The target was the excreted virulence factor EspC (Type VII ESX diderm) from Streptomyces, possibly a single domain of it.

Target sequence: MPEQFSAAQEALHKFARSADQRAEKVRSIRSSLASHSVHREAFGKLPESEEISKDYEERQEDTLETLEDIATLQEKISEGVTTTAQSYQDSDDETVRALNSVHHGGGNR

Starting minibinder sequence: SDDELIARLRDEMVRLIRAGDEPGARRAAREAFRAAVRKAGGLDSPEDRRFAEALIRVHEANQARLMRQ

The predicted pose of the binder on its target:
Amino acid sequence: MPEQFSAAQEALHKFARSADQRAEKVRSIRSSLASHSVHREAFGKLPESEEISKDYEERQEDTLETLEDIATLQEKISEGVTTTAQSYQDSDDETVRALNSVHHGGGNR
Amino acid sequence: SDDELIARLRDEMVRLIRAGDEPGARRAAREAFRAAVRKAGGLDSPEDRRFAEALIRVHEANQARLMRQ
């Protein structure tokens, strides 16, 4: 049923666009956190401050890396969904061509 | 603004870390993360709100995991 294939294709494209939008938002969040980084001097000049500063830097780096991984995952989801939607579209076109071949004398259309 | 809020919460987090108040510092860091999520926008749908809440939970889990090191 062509209507069923078209509705499914559109739903998949809509989902892919949503995943791309999420990737963009995640990277915006990452940018906001990175722009408010705390420099090591904010923890003081004592020897203990070096350990605290390093611990903070490691936690911040881990958070930023995790956000980038999530954004990349959303992009991969969008690519996979788009590939699936294209496959349905190509199969649907083949079905229409096959039916038109059988119905060859269906008028001058 | 959201940038001003993020900056204030980051300063509060630093103060609490220096004071040895780990639970307070984690709370301040969580609220700074929530402010960054709000600044990014796009919380117009229930699905986006669920996604934003999941991001906050991941942030909390990463912080807890590193503290066990």

All structures and effects described here are computational predictions, and none has been checked by experiment.

## Trial 1: K39A + G42D

With K39A + G42D, predicted affinity fell. Binder K39, in helix 2, had only grazed target S32, and G42, in the following loop, had grazed target K25. The variant could not be placed reliably on the target, so its contacts were unknown. Aspartate might seem a natural partner for lysine, but replacing a loop glycine can strain the backbone. Either substitution could have been responsible, and neither was kept.

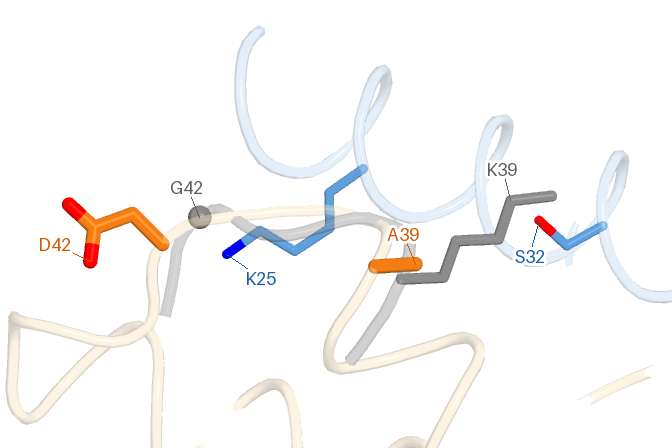
K39A + G42D near target K25 and S32, with old side chains in gray, new ones in orange and target residues in blue. Each close-up shows one of several predicted models, with close polar atoms joined by dashes; a bond that most other predictions lack is treated as absent in the text.

## Trial 2: A40H

A40H ranked lower than the starting design. The methyl group of A40, in binder helix 2, had rested against target I29, a hydrophobic helical residue. No dependable binding pose emerged for the histidine variant. A larger, more polar side chain may have fitted this close contact poorly, and alanine stayed.

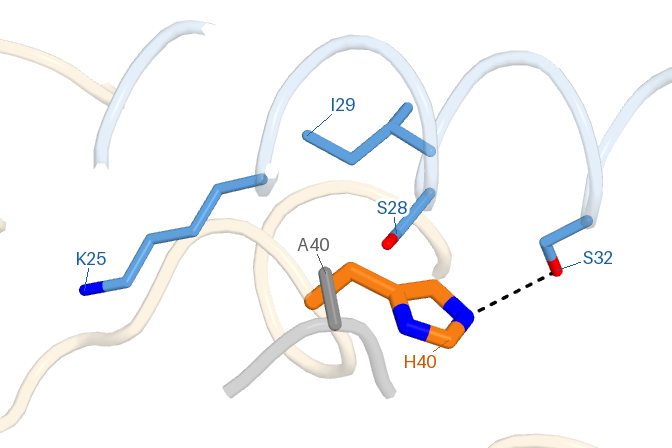
A40H with target K25, S28, I29 and S32.

## Trial 3: I17V + V37R

I17V + V37R was computed to be strongly unfavorable and was discarded. I17 in binder helix 1 had contacted target F43, while V37 in helix 2 had contacted target I29. Valine shortened the first hydrophobic side chain, and arginine replaced the second with a long, charged one. Both could plausibly have weakened nonpolar packing, but the variant's position was too uncertain to show this.

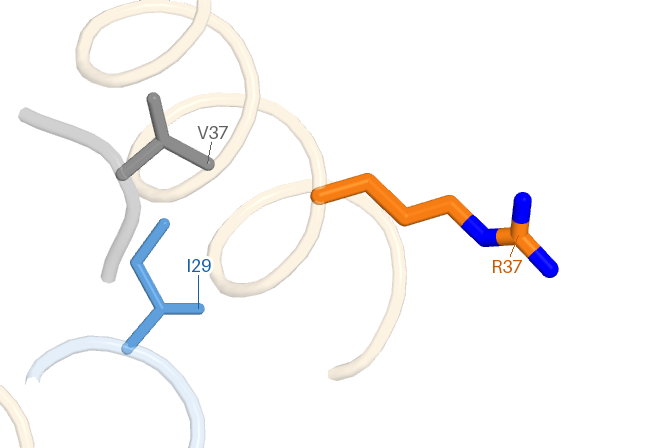
V37R near target I29, with the variant superimposed on the earlier design's pose.

## Trial 4: A36W

Predicted affinity fell sharply with A36W. A36, in binder helix 2, had lightly brushed target I29, S32 and L33. Such loose contact can suggest a gap worth filling, yet the tryptophan variant had no reliable pose. The space was probably too shallow for an indole ring, and the starting design remained the best so far.

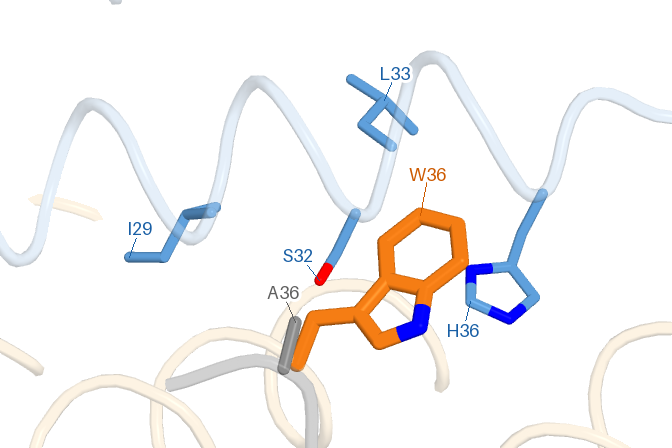
A36W among target I29, S32, L33 and H36.

## Trial 5: V14A + A36Y

V14A + A36Y was predicted to impair binding and was not carried forward. V14, in binder helix 1, had nestled against target V38, A42 and F43, and alanine offered less surface to that hydrophobic patch. Tyrosine again put a large ring at binder position 36, near target I29, S32 and L33. The pose was uncertain, so crowding was only an inference, and the smaller residue at position 14 may have mattered too.

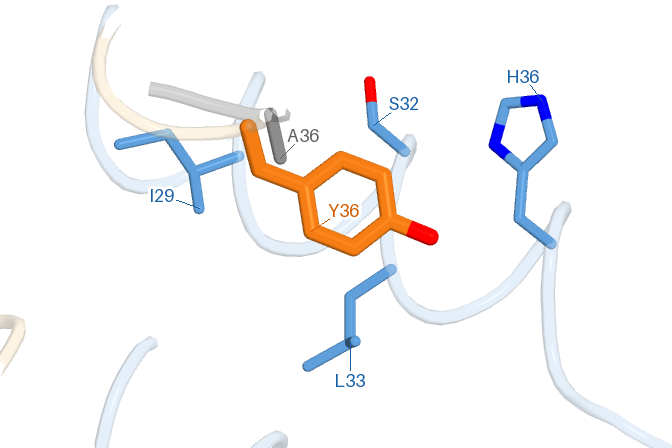
A36Y beside target I29, S32, L33 and H36.

## Trial 6: A32F + L43F

A32F + L43F raised predicted affinity and became the best design so far. Neither binder A32, in helix 2, nor L43, in the loop after it, had made consistent contact with the target. F32 now reached target L33 and H36, and binder F43 lay against target K25 and I29. Phenylalanine can cover an aliphatic side chain, a histidine ring or the hydrocarbon stem of a lysine, so added burial was a likely explanation, although the two substitutions were not tested separately.

Nearby, binder A40 gained contact with target K25, and the backbone of binder G42 hydrogen-bonded to the same lysine. In helix 3, binder N62 switched its hydrogen bond from target T66 to T63, while binder Q63 lost its contacts with target R59 and T63.

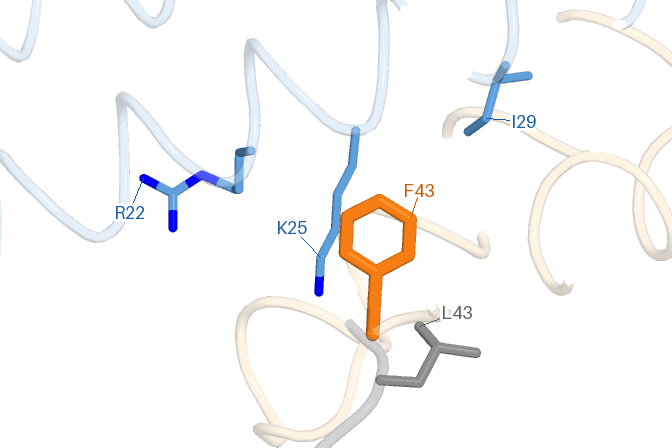
L43F with target R22, K25 and I29.

## Trial 7: I6S + R10L

I6S + R10L ranked far below the best design so far and was dropped. In binder helix 1, I6 had touched target H36, and R10 had touched H36 and V38. Serine and leucine kept the same partners, so those contacts did not explain the size of the loss. Serine may have buried less of the histidine, and leucine lacked arginine's reach and polar tip. Farther away, binder L66 lost contact with target Y56, and binder R65 moved away from the like-charged target R59.

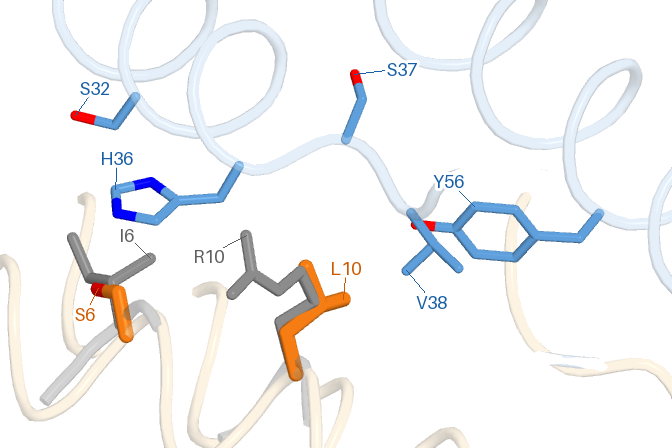
I6S + R10L with target S32, H36, S37, V38 and Y56.

## Trial 8: I6T + R18F

With I6T + R18F, predicted affinity dropped steeply, and neither substitution was retained. T6 still touched target H36, as isoleucine had. R18, also in binder helix 1, had hydrogen-bonded to the backbone of target A42 and lain against target F43. Phenylalanine could not make that bond and contacted target L46 instead.

Binder V14 lost contact with target A42, I17 with target F43, and A40 with target K25. A new hydrogen bond from binder R10 to the backbone of target H36 apparently did not make up for this loosening.

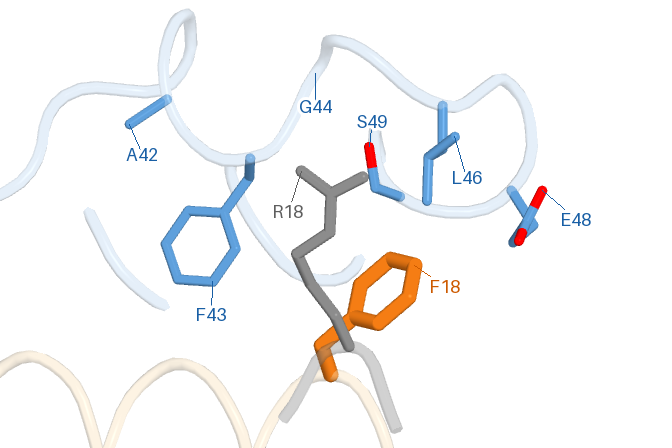
R18F near target A42, F43, G44, L46 and S49.

## Trial 9: R18F + F43Y

R18F + F43Y was predicted to impair binding severely and was rejected. It again removed the arginine that bonded to the backbone of target A42. It also added a hydroxyl to the binder's loop phenylalanine, which had covered target K25 and I29, and burying a hydroxyl without a partner can be costly. With no trustworthy pose, the contribution of each substitution remained unclear.

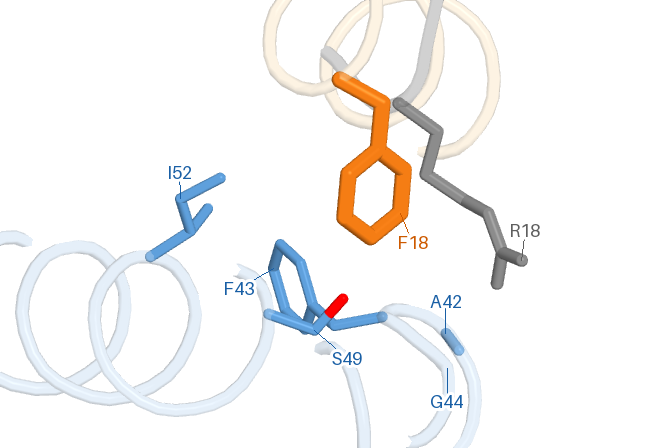
R18F with target A42, F43, G44, S49 and I52.

## Trial 10: A40E + R65I

A40E + R65I ranked much lower, leaving the best design so far unchanged. Binder A40 had touched target K25 and I29. Glutamate kept the I29 contact and hydrogen-bonded to target S28, but formed no salt bridge with the lysine. In binder helix 3, isoleucine removed the positive charge that R65 had held near target R59, yet made no lasting contact itself. A new hydrogen bond and relief of repulsion both looked helpful on paper. The cost of placing a carboxylate beside hydrophobic I29 may have outweighed them.

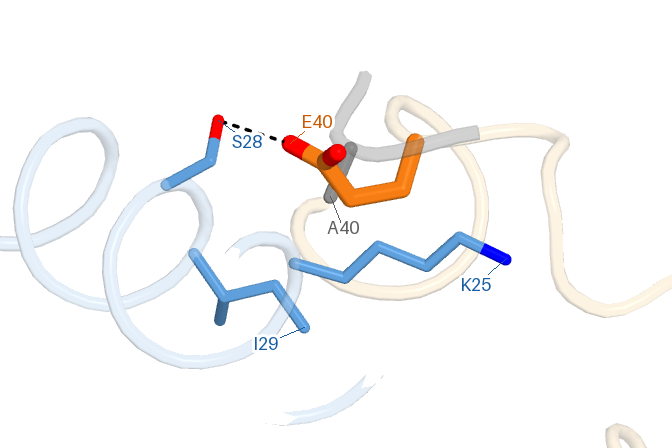
A40E beside target K25, S28 and I29.

## Trial 11: R18Y

On its own, R18Y was computed to be highly unfavorable, so arginine stayed. Tyrosine preserved contact with target F43 and reached target S49, but the hydrogen bond to the backbone of target A42 disappeared, as did binder V14's contact with A42. As with phenylalanine, a rigid ring seemed a poor replacement for a flexible side chain able to donate a hydrogen bond to this stretch of backbone.

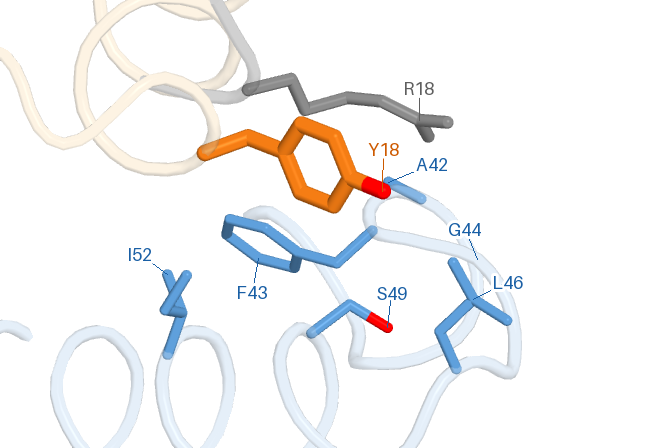
R18Y with target A42, F43, G44, L46, S49 and I52.

## Trial 12: H59F

H59F was predicted to improve binding and was carried forward into the best design so far. H59, in binder helix 3, had only skimmed target T63, whereas phenylalanine settled against it. A less polar ring probably suited the threonine's methyl group and was easier to bury. Binder Q63 also gained a backbone hydrogen bond with target R59, and binder R65 moved clear of that arginine's charge, although binder L66 lost contact with target Y56.

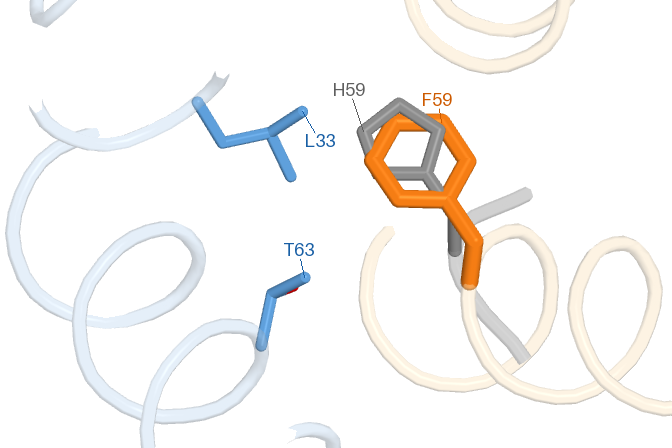
H59F near target L33 and T63.

## Trial 13: L55S

L55S caused a large fall in predicted affinity and was discarded. L55, in binder helix 3, had bridged target V26 and I70, both hydrophobic helical residues. Small, polar serine held on to neither and probably left a gap. Binder A40 also lost target I29, and binder Q63 lost its backbone bond with target R59. Binder L66 regained target Y56, but binder R65 again approached the like-charged target R59.

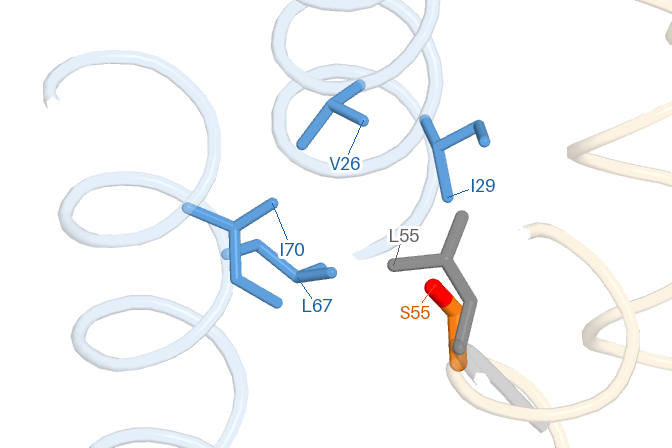
L55S among target V26, I29, L67 and I70.

## Trial 14: R18Q + A40E

R18Q + A40E ranked far lower than the best design so far and was not kept. Glutamine retained both of binder R18's interactions, the hydrogen bond to the backbone of target A42 and the contact with target F43. Binder E40 touched target K25 as well as I29 and again hydrogen-bonded to target S28. Elsewhere, binder D48 lost packing against target R22, and binder Q63 lost its backbone bond with target R59.

Contacts at the substituted sites did not account for the outcome. Glutamate may again have been costly beside I29, or arginine's length and charge may have mattered beyond its hydrogen bond.

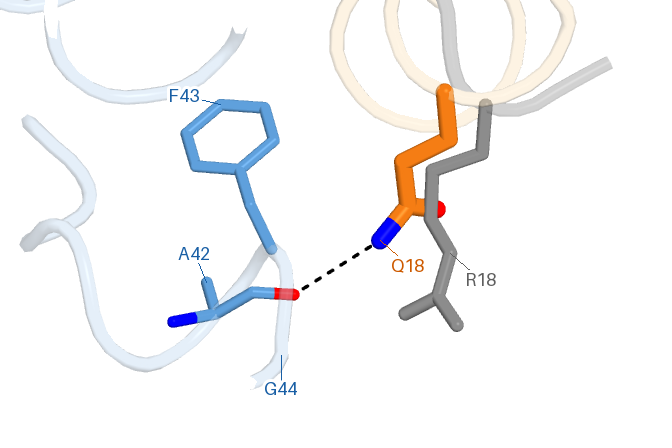
R18Q beside target A42, F43 and G44.

## Trial 15: I17W + L66I

Predicted affinity rose with I17W + L66I, which became the best design so far. In binder helix 1, W17 kept isoleucine's contact with target F43 and extended to target I52, suggesting room for a broad hydrophobic ring. In the binder's terminal loop, L66 had contacted target D55, E58 and R59. I66 instead lay against target Y56 and R59, trading acidic neighbors for an aromatic one better suited to its hydrocarbon side chain.

Binder M67 also gained contacts with target E51 and I52. Against these gains, binder F59 lost target T63, binder Q63 lost its backbone bond with target R59, and binder R65 drew near that arginine again. The benefit could not be assigned to either substitution alone.

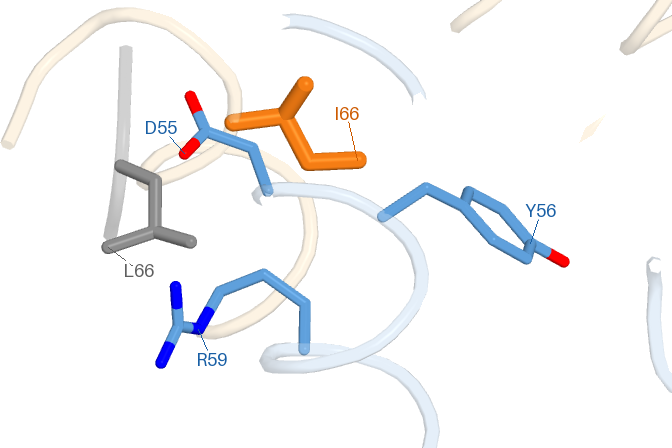
L66I with target D55, Y56 and R59, with the old binder superimposed on the new pose.

## Trial 16: F32M + F51M

F32M + F51M was computed to be unfavorable, and both phenylalanines stayed. Binder F32 had covered target L33 and H36, whereas methionine only brushed target L33 and Y56. In binder helix 3, M51 kept F51's contacts with target R22, I70 and Q74 but lost V26. Flexible methionine seemed to fill these sites less fully than a flat ring.

Binder L55 also lost target V26, M67 lost target E51, and D3 lost a hydrogen bond to target H36. A new salt bridge between binder D48 and target K25 apparently did not compensate.

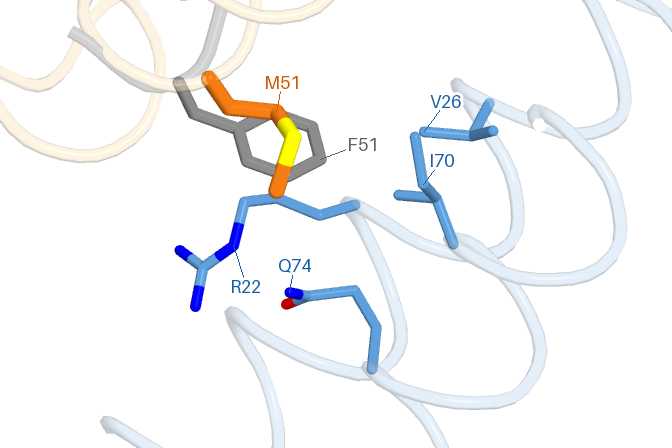
F51M with target R22, V26, I70 and Q74.

## Trial 17: E47M

E47M left predicted affinity essentially unchanged and was not adopted. E47, in binder helix 3, had made only glancing contact with target F15 and R22, and methionine found no stable partner. Binder F43 gained contact with target R22 without an evident benefit. Position 47 appeared too peripheral for this substitution to matter.

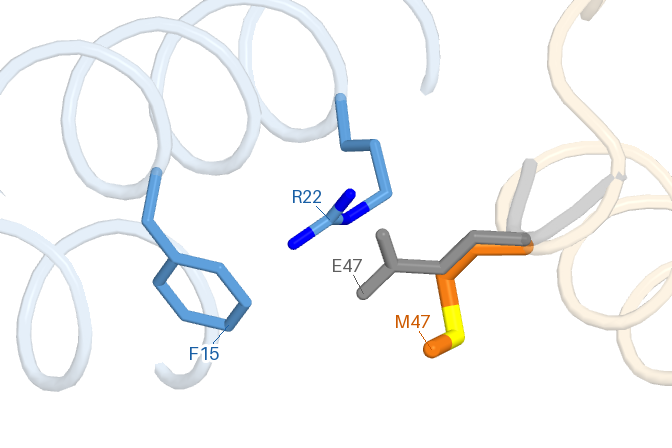
E47M near target F15 and R22.

## The final design and what the target favored

The best design overall came from trial 15 and carried I17W + A32F + L43F + H59F + L66I. It ranked far higher than the starting design, and its interface was predicted with confidence.

Final minibinder sequence: SDDELIARLRDEMVRLWRAGDEPGARRAAREFFRAAVRKAGGFDSPEDRRFAEALIRVFEANQARIMRQ

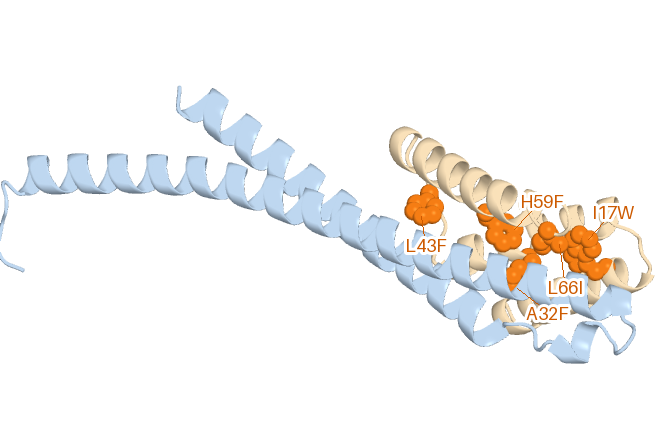
The final complex, with the target in pale blue, the binder in pale orange and side chains that differ from the start as orange spheres.

The predictions favored broad hydrophobic coverage from all three binder helices. In helix 1, I6 and R10 met target H36, M13 met target Y56, and V14 and W17 covered the region around target V38, A42, F43 and I52. In helix 2, aromatic F32 and F33 and compact V37 and A40 lined target I29, L33 and H36, followed by the binder's loop F43 against target K25. In helix 3, F51 and L55 covered target V26 and I70, with L55 the clearest case for a sizable nonpolar side chain. Phenylalanine was preferred to histidine at binder position 59, although its direct contact did not persist, and I66 and M67 extended coverage to target Y56 and I52.

Around this core, the models favored arginine at binder position 18, bonded to the backbone of target A42. They also retained salt bridges from binder D48 to target R22 and from binder R65 to target D62, and a backbone hydrogen bond from binder G42 to target K25.

The predictions argued against large rings at binder positions 18 and 36, larger polar residues at 40, and serine at 55. With less certainty, because the substitutions came in pairs, they also disfavored smaller residues at 6, 14 and 17, charge at 37, and methionine at 32 and 51. Overall, they favored aromatic side chains where these could reach uncovered nonpolar surface, and small ones where the binder already sat close to the target.